The target is a Holliday junction resolvase from Gammaproteobacteria.

Target sequence: MKILGVRCSTADFSYAVLSGSGENPDVLEVNTVSMPANYSQPEKLKWQFDELQTLNRKHEISGWAIKGAEPMATKGKSYADRVELEAMVSLSAAILGHDNVVRKVKPTIAKDLGLRGKAKALVEDLDYSKIDGLDKKSDKEFEAIVVAWSCL

Starting minibinder sequence: HIILQILQRQLQERQQQILQILRQQGMLPEDLGDVEEYFEEGESEDMNAEMFFNDDDEENEESRQLRQRFRQLVEELRQIGRQVRQLEQ

Predicted starting complex, target first:
Amino acid sequence: MKILGVRCSTADFSYAVLSGSGENPDVLEVNTVSMPANYSQPEKLKWQFDELQTLNRKHEISGWAIKGAEPMATKGKSYADRVELEAMVSLSAAILGHDNVVRKVKPTIAKDLGLRGKAKALVEDLDYSKIDGLDKKSDKEFEAIVVAWSCL
Amino acid sequence: HIILQILQRQLQERQQQILQILRQQGMLPEDLGDVEEYFEEGESEDMNAEMFFNDDDEENEESRQLRQRFRQLVEELRQIGRQVRQLEQ
Repeated sequence: MKILGVRCSTADFSYAVLSGSGENPDVLEVNTVSMPANYSQPEKLKWQFDELQTLNRKHEISGWAIKGAEPMATKGKSYADRVELEAMVSLSAAILGHDNVVRKVKPTIAKDLGLRGKAKALVEDLDYSKIDGLDKKSDKEFEAIVVAWSCL
Repeated sequence: HIILQILQRQLQERQQQILQILRQQGMLPEDLGDVEEYFEEGESEDMNAEMFFNDDDEENEESRQLRQRFRQLVEELRQIGRQVRQLEQ
């Protein structure tokens, strides 16, 4: 079973492909893909959908995890655009006949990784030793990794 | 212990204010339940307000004030939680 974790933004999206188990995660790919400059929102949506289709086929993805905007995020145009971009993940799964798409925020990710009940932030309490170089990933790549990991 | 009871009531008041802000900001009931579990496990002094923010969030004046209010609430929660812990020792 291979899970695609996705962290969207209006300038790029970061993704991670994970397999294995929660105790022994296997990272197959992590990357950040920048959107071409000056794309309109419809152009960004098409571009991201096409990239997602390629990723879904390359890795034979069977599960999708979206790192959602946190509840205290500003709910302006950038937020709305991000939500539209996240919908492309769901659409790409549906075209393949799948509906196992989840959206998680940090408290839920921490709970699902077994960090619940220790009153500690996701970043501070996670066992970084299970994934080589996790401490060196960008914030967005980290989020894509941990949301996919939480689904294993 | 009257002082401990007063502090525990104040702790519950801060917890409810935090939950209400999160609910008003659109946090789903399932996700709110996860936050409530952190409170029930007595971990208030270790709560991290930044867990509820995006690192790349744009701000306007309204959102800046809301975040400042939220951070203040979490810091008050942490201070009360520490006082409760000290009295229980």

Every structure and outcome here comes from comparing computed models, not from measurement.

## Step 1: Met51 to Leu

The binder's loop residue Met51 rests against the target's Lys106 and Pro107. Should leucine here bind worse than the starting design?

Yes, far worse, by prediction. The model finds no convincing way to dock the binder. Branched leucine may fit poorly where flexible methionine lies.

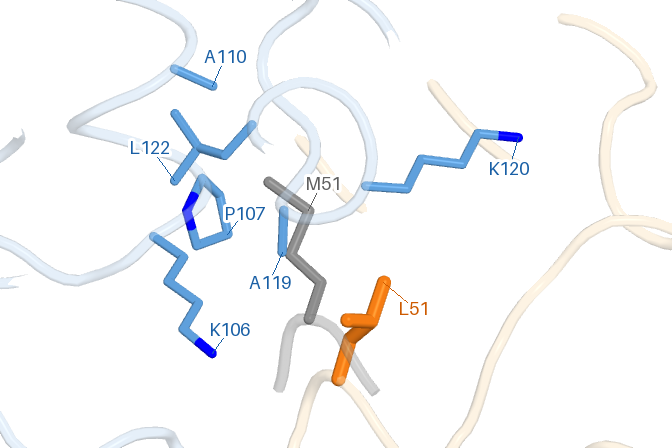
Met51 to Leu near target Lys106 and Pro107, with the old side chain gray, the new one orange and target residues blue. These views use one predicted model apiece and draw its polar contacts as dashes; the text follows the consensus of the predictions, so the two can differ.

## Step 2: Asp56 to Pro

In the same binder loop, Asp56 forms salt bridges with target Arg7 and Lys140. Suppose we swap in proline: is that an upgrade?

No, it is a large predicted downgrade, with no reliable complex. Proline removes the charge and constrains the backbone, and either could be responsible.

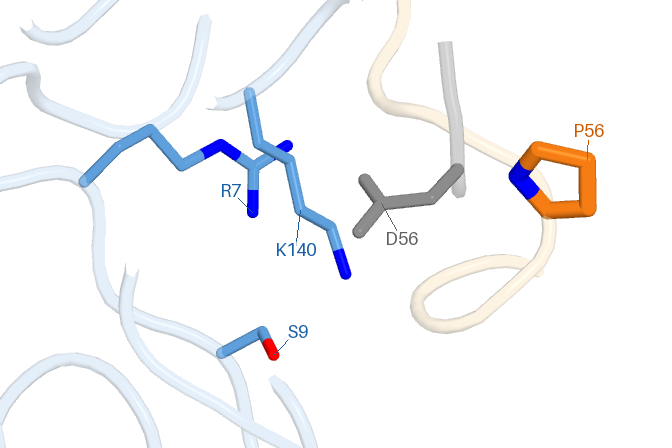
Asp56 to Pro, with target Arg7, Ser9 and Lys140.

## Step 3: Glu43 to Lys

Binder loop residue Glu43 lies along target Gly117, Lys118 and Ala119. True or false: lysine here outperforms the current lead?

False, it is predicted to do far worse. The binder's placement becomes uncertain, possibly because the new positive charge repels target Lys118.

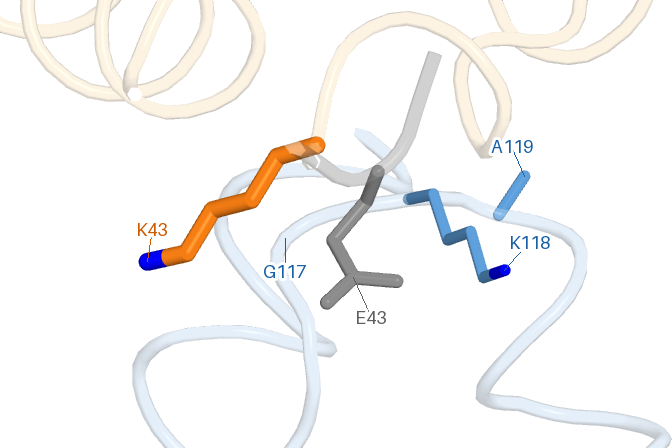
Glu43 to Lys beside target Gly117, Lys118 and Ala119.

## Step 4: Met51 to Tyr

This mutation puts tyrosine in place of binder Met51, which touches target Lys106 and Pro107. Should we expect weaker binding?

Yes, much weaker in the model, which settles on no dependable arrangement. With both leucine and tyrosine failing, the site seems to need a slender, flexible chain.

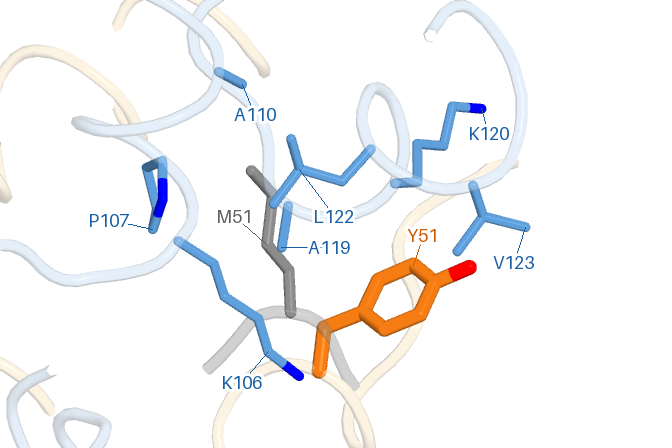
Met51 to Tyr among target Lys106, Pro107, Ala119 and Leu122.

## Step 5: Phe53 to Glu

Phe53, in the binder loop, contacts target Met72, while its backbone hydrogen-bonds to target Lys106. Would glutamate be an upgrade?

No, predicted binding falls steeply and no trustworthy complex emerges. Putting a charge where a hydrophobic ring meets methionine is probably costly.

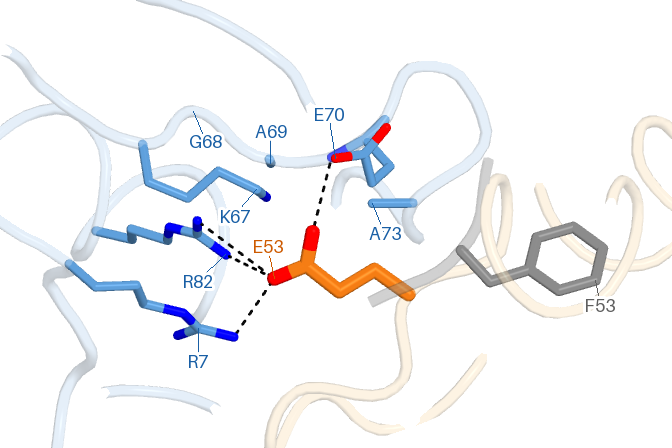
Phe53 to Glu, with target Arg7, Ala69, Glu70 and Arg82.

## Step 6: Glu41 to Asn

Glu41, on the binder's second helix, touches target Gly117 and hydrogen-bonds to its backbone. True or false: asparagine beats the current lead?

False, the predictions roughly tie, and the mutation is not kept. The shorter Asn41 has no consistent target contact, suggesting that the original hydrogen bond contributes little.

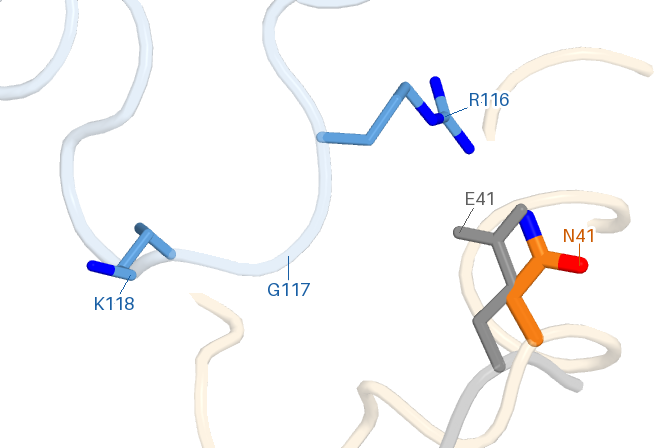
Glu41 to Asn near target Arg116, Gly117 and Lys118.

## Step 7: Glu43 to Asp

Binder Glu43, alongside target Gly117 through Ala119, now shortens to aspartate. Should that bind worse?

No, it is expected to bind about equally, so the current lead stays. Asp43 only grazes target Arg116, which suggests the old packing is dispensable.

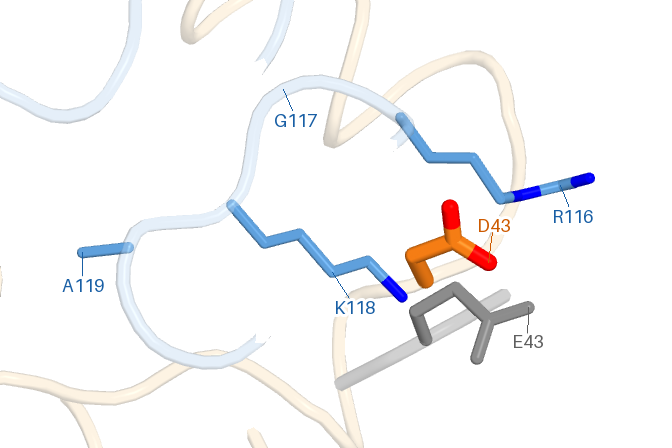
Glu43 to Asp, with target Arg116 through Ala119.

## Step 8: Asp34 to Val

On the binder's second helix, Asp34 hydrogen-bonds to target Thr108 and lies against target Lys111, forming a salt bridge. Suppose it becomes valine: is that an upgrade?

Yes, a large predicted upgrade, and this variant becomes the current lead. Val34 nestles against target Pro107, Thr108 and Lys111, and the backbone of binder Glu50 gains a hydrogen bond to target Lys106. The proline ring, threonine methyl and lysine stalk offer a nonpolar surface, which probably suits valine better than a charged group.

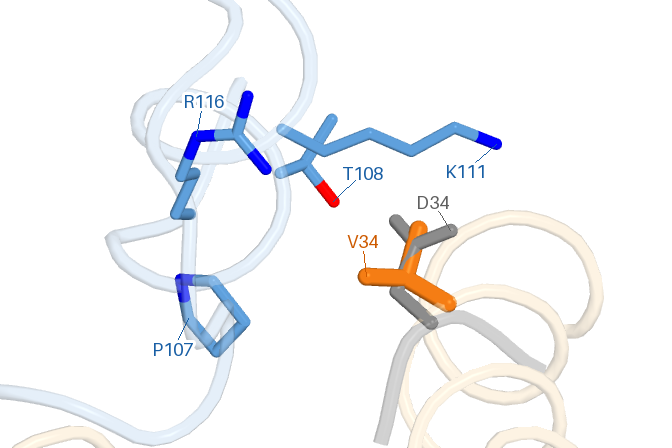
Asp34 to Val beside target Pro107, Thr108 and Lys111.

## Step 9: Phe53 to Met

Binder Phe53 still touches target Met72 and bonds through its backbone to target Lys106. True or false: methionine here outperforms the current lead?

True, predicted binding improves, and Met53 is carried forward with Val34. Both contacts survive. Elsewhere, binder Glu58 gains packing against target Thr74, while binder Gln25 loses it against target Met72. Unlike glutamate, methionine keeps the position hydrophobic, and it may settle in more easily than a rigid ring.

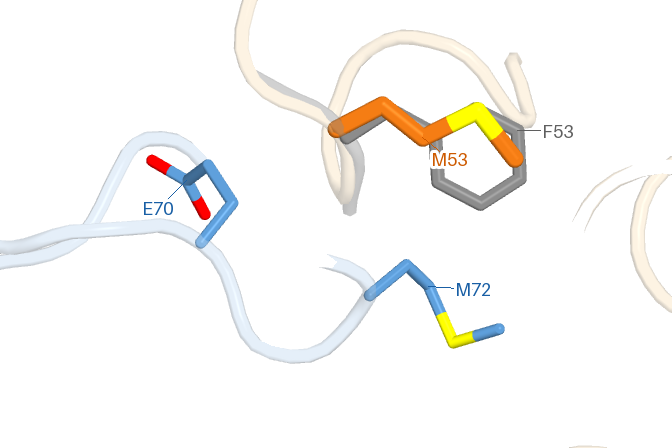
Phe53 to Met, with target Glu70 and Met72.

## Step 10: Asp57 to Tyr

Asp57 in the binder loop sits against target Ala73 and Thr74, hydrogen-bonding to the threonine's backbone and side chain. Should tyrosine bind worse?

Yes, the prediction is far worse. Tyr57 merely brushes target Thr74. Binder Asn54 and Glu58 pick up contacts, but binder Met51 loses target Leu122. The bulky ring probably cannot reproduce aspartate's close hydrogen bonds.

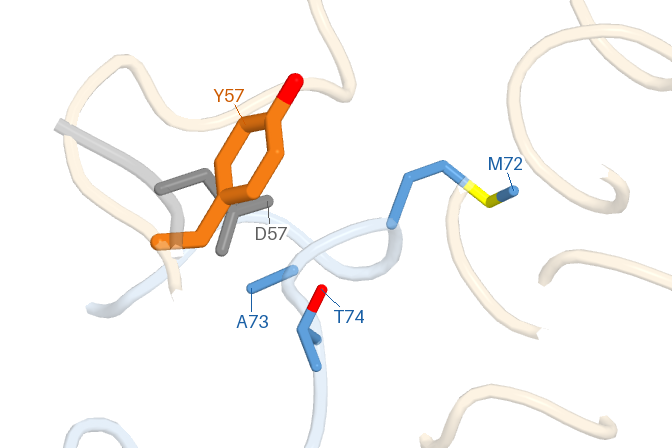
Asp57 to Tyr beside target Met72, Ala73 and Thr74.

## Step 11: Glu43 to His

In the current lead, Glu43 only skims target Gly117 and Lys118. Would swapping in histidine help?

No, it is a wash in the model, and glutamate stays. His43 leans on target Gly117. This position appears to tolerate acidic or largely neutral residues, though not lysine's full positive charge.

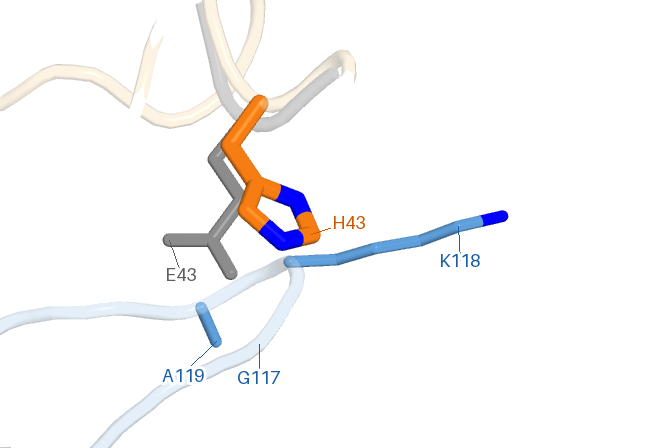
Glu43 to His near target Gly117, Lys118 and Ala119.

## Step 12: Glu58 to Arg

Binder loop residue Glu58 hydrogen-bonds to the backbone and side chain of target Ser78. It also lies against target Thr74, bonding to it through its own backbone. True or false: arginine does better?

False, it is predicted to underperform badly. Arg58 retains only the backbone bond to target Thr74. Arginine's side chain cannot accept hydrogen bonds as glutamate's does, which likely costs the hold on target Ser78.

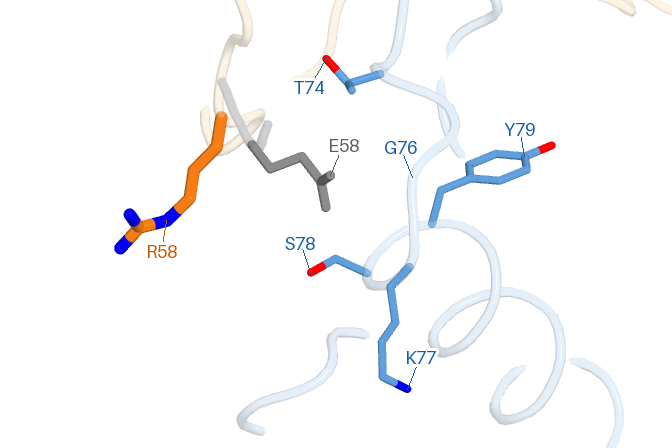
Glu58 to Arg, with target Thr74, Lys77 and Ser78.

## Step 13: Glu50 to Ser

Glu50 in the binder loop meets the target only through a backbone hydrogen bond to Lys106. Should serine weaken binding?

Yes, modelled binding is weaker. Ser50 keeps that bond, so its own contacts do not explain the drop. A shift in the loop might, since binder Glu41, Asn48 and Met51 lose contacts with target Lys118, Ala119 and Lys106, respectively.

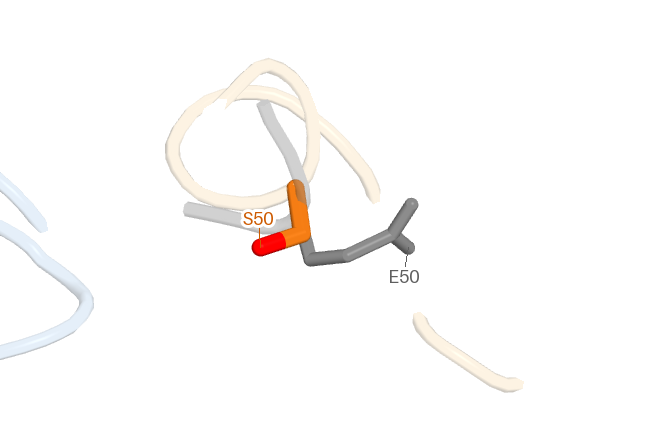
Glu50 to Ser, with no target residue near enough to draw.

## Step 14: Tyr38 to Asp

Tyr38, on the binder's second helix, rests on target Ala119. Suppose aspartate replaces it: is that an improvement?

No, it is a steep predicted downgrade. Asp38 touches target Lys118 and forms a salt bridge, but binder Glu41 loses its own bridge to that lysine, and binder Asn48 loses its backbone bond to target Ala119. Trading one salt bridge for another probably cannot make up for the missing ring.

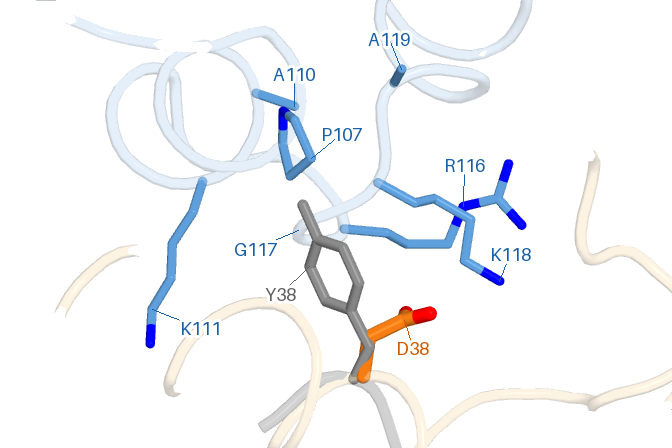
Tyr38 to Asp among target Pro107, Lys111, Lys118 and Ala119.

## Step 15: Val34 to Tyr

In the current lead, Val34 fits against target Pro107 and Lys111. True or false: tyrosine outperforms it?

False, computed binding is far poorer. Tyr34 contacts target Thr108 and Lys111 but leaves Pro107, and binder Asp31 parts from target Val105. The larger ring may displace the helix.

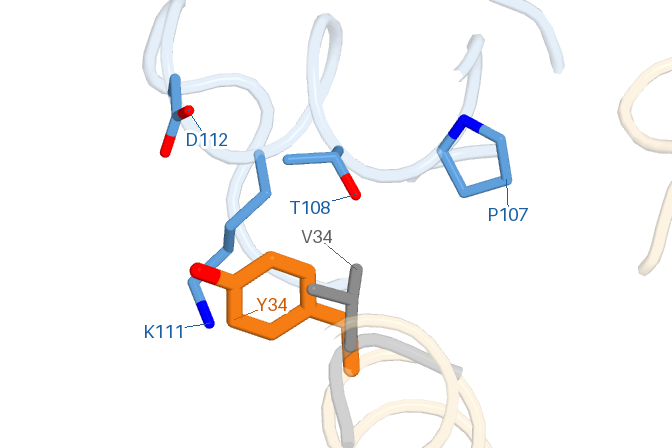
Val34 to Tyr, with target Pro107, Thr108, Lys111 and Asp112.

## Step 16: Val34 to Trp

Here binder Val34, against target Pro107 and Lys111, becomes tryptophan. Should this bind worse than the current lead?

Yes, it is predicted to be far worse. Trp34 touches only target Lys111, and binder Glu41 and Asp56 lose salt bridges to target Lys118 and Lys140. As with tyrosine, excess bulk is the likely cause.

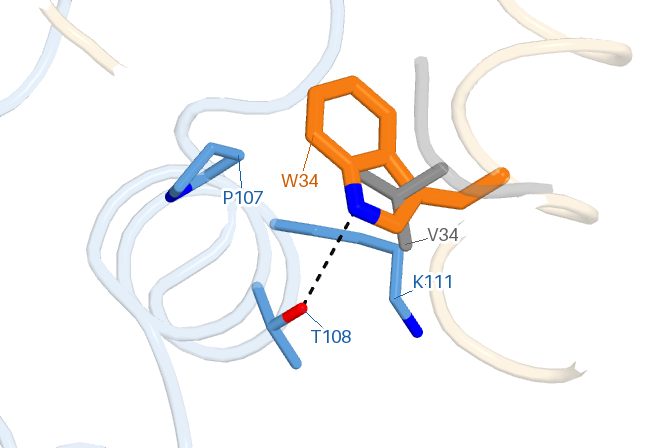
Val34 to Trp beside target Pro107, Thr108 and Lys111.

## What this target wants

The best design combines Asp34 to Val with Phe53 to Met. Its interface is confidently modelled, and it is predicted to bind far better than the start.

Final sequence: HIILQILQRQLQERQQQILQILRQQGMLPEDLGVVEEYFEEGESEDMNAEMFMNDDDEENEESRQLRQRFRQLVEELRQIGRQVRQLEQ

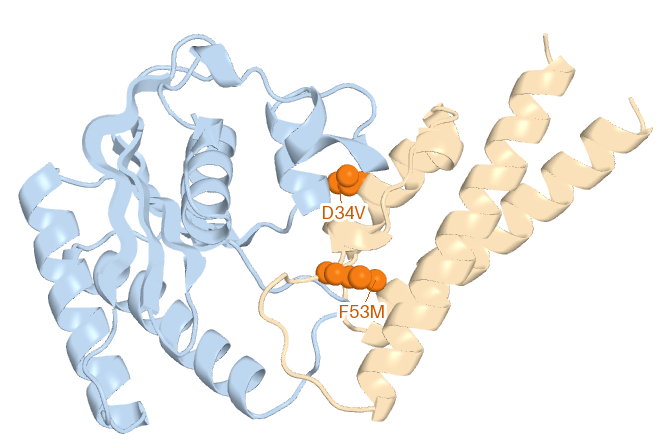
The final complex, with the target pale blue, the binder pale orange, and binder Val34 and Met53 as orange spheres.

The predictions favor hydrophobic side chains of well-matched size: compact valine at binder position 34 and flexible methionine at 51, both against target Pro107, with methionine at 53 against target Met72. They also favor keeping binder Tyr38 on target Ala119. Binder Ile21, Leu22, Met27, Phe52, Leu66 and Phe70 surround target Pro71 and Met72, though no step tests them.

In the binder loop, the predictions favor acidic residues with specific partners: Asp56 for target Arg7 and Lys140, Asp57 for target Thr74, and Glu58 for target Ser78. Glutamate is also preferred to serine at 50, while binder positions 41 and 43 allow some variation. The models disfavor large aromatics at binder positions 34, 51 and 57, leucine at 51, acids at 38 and 53, proline at 56, and positive charges at 43 and 58.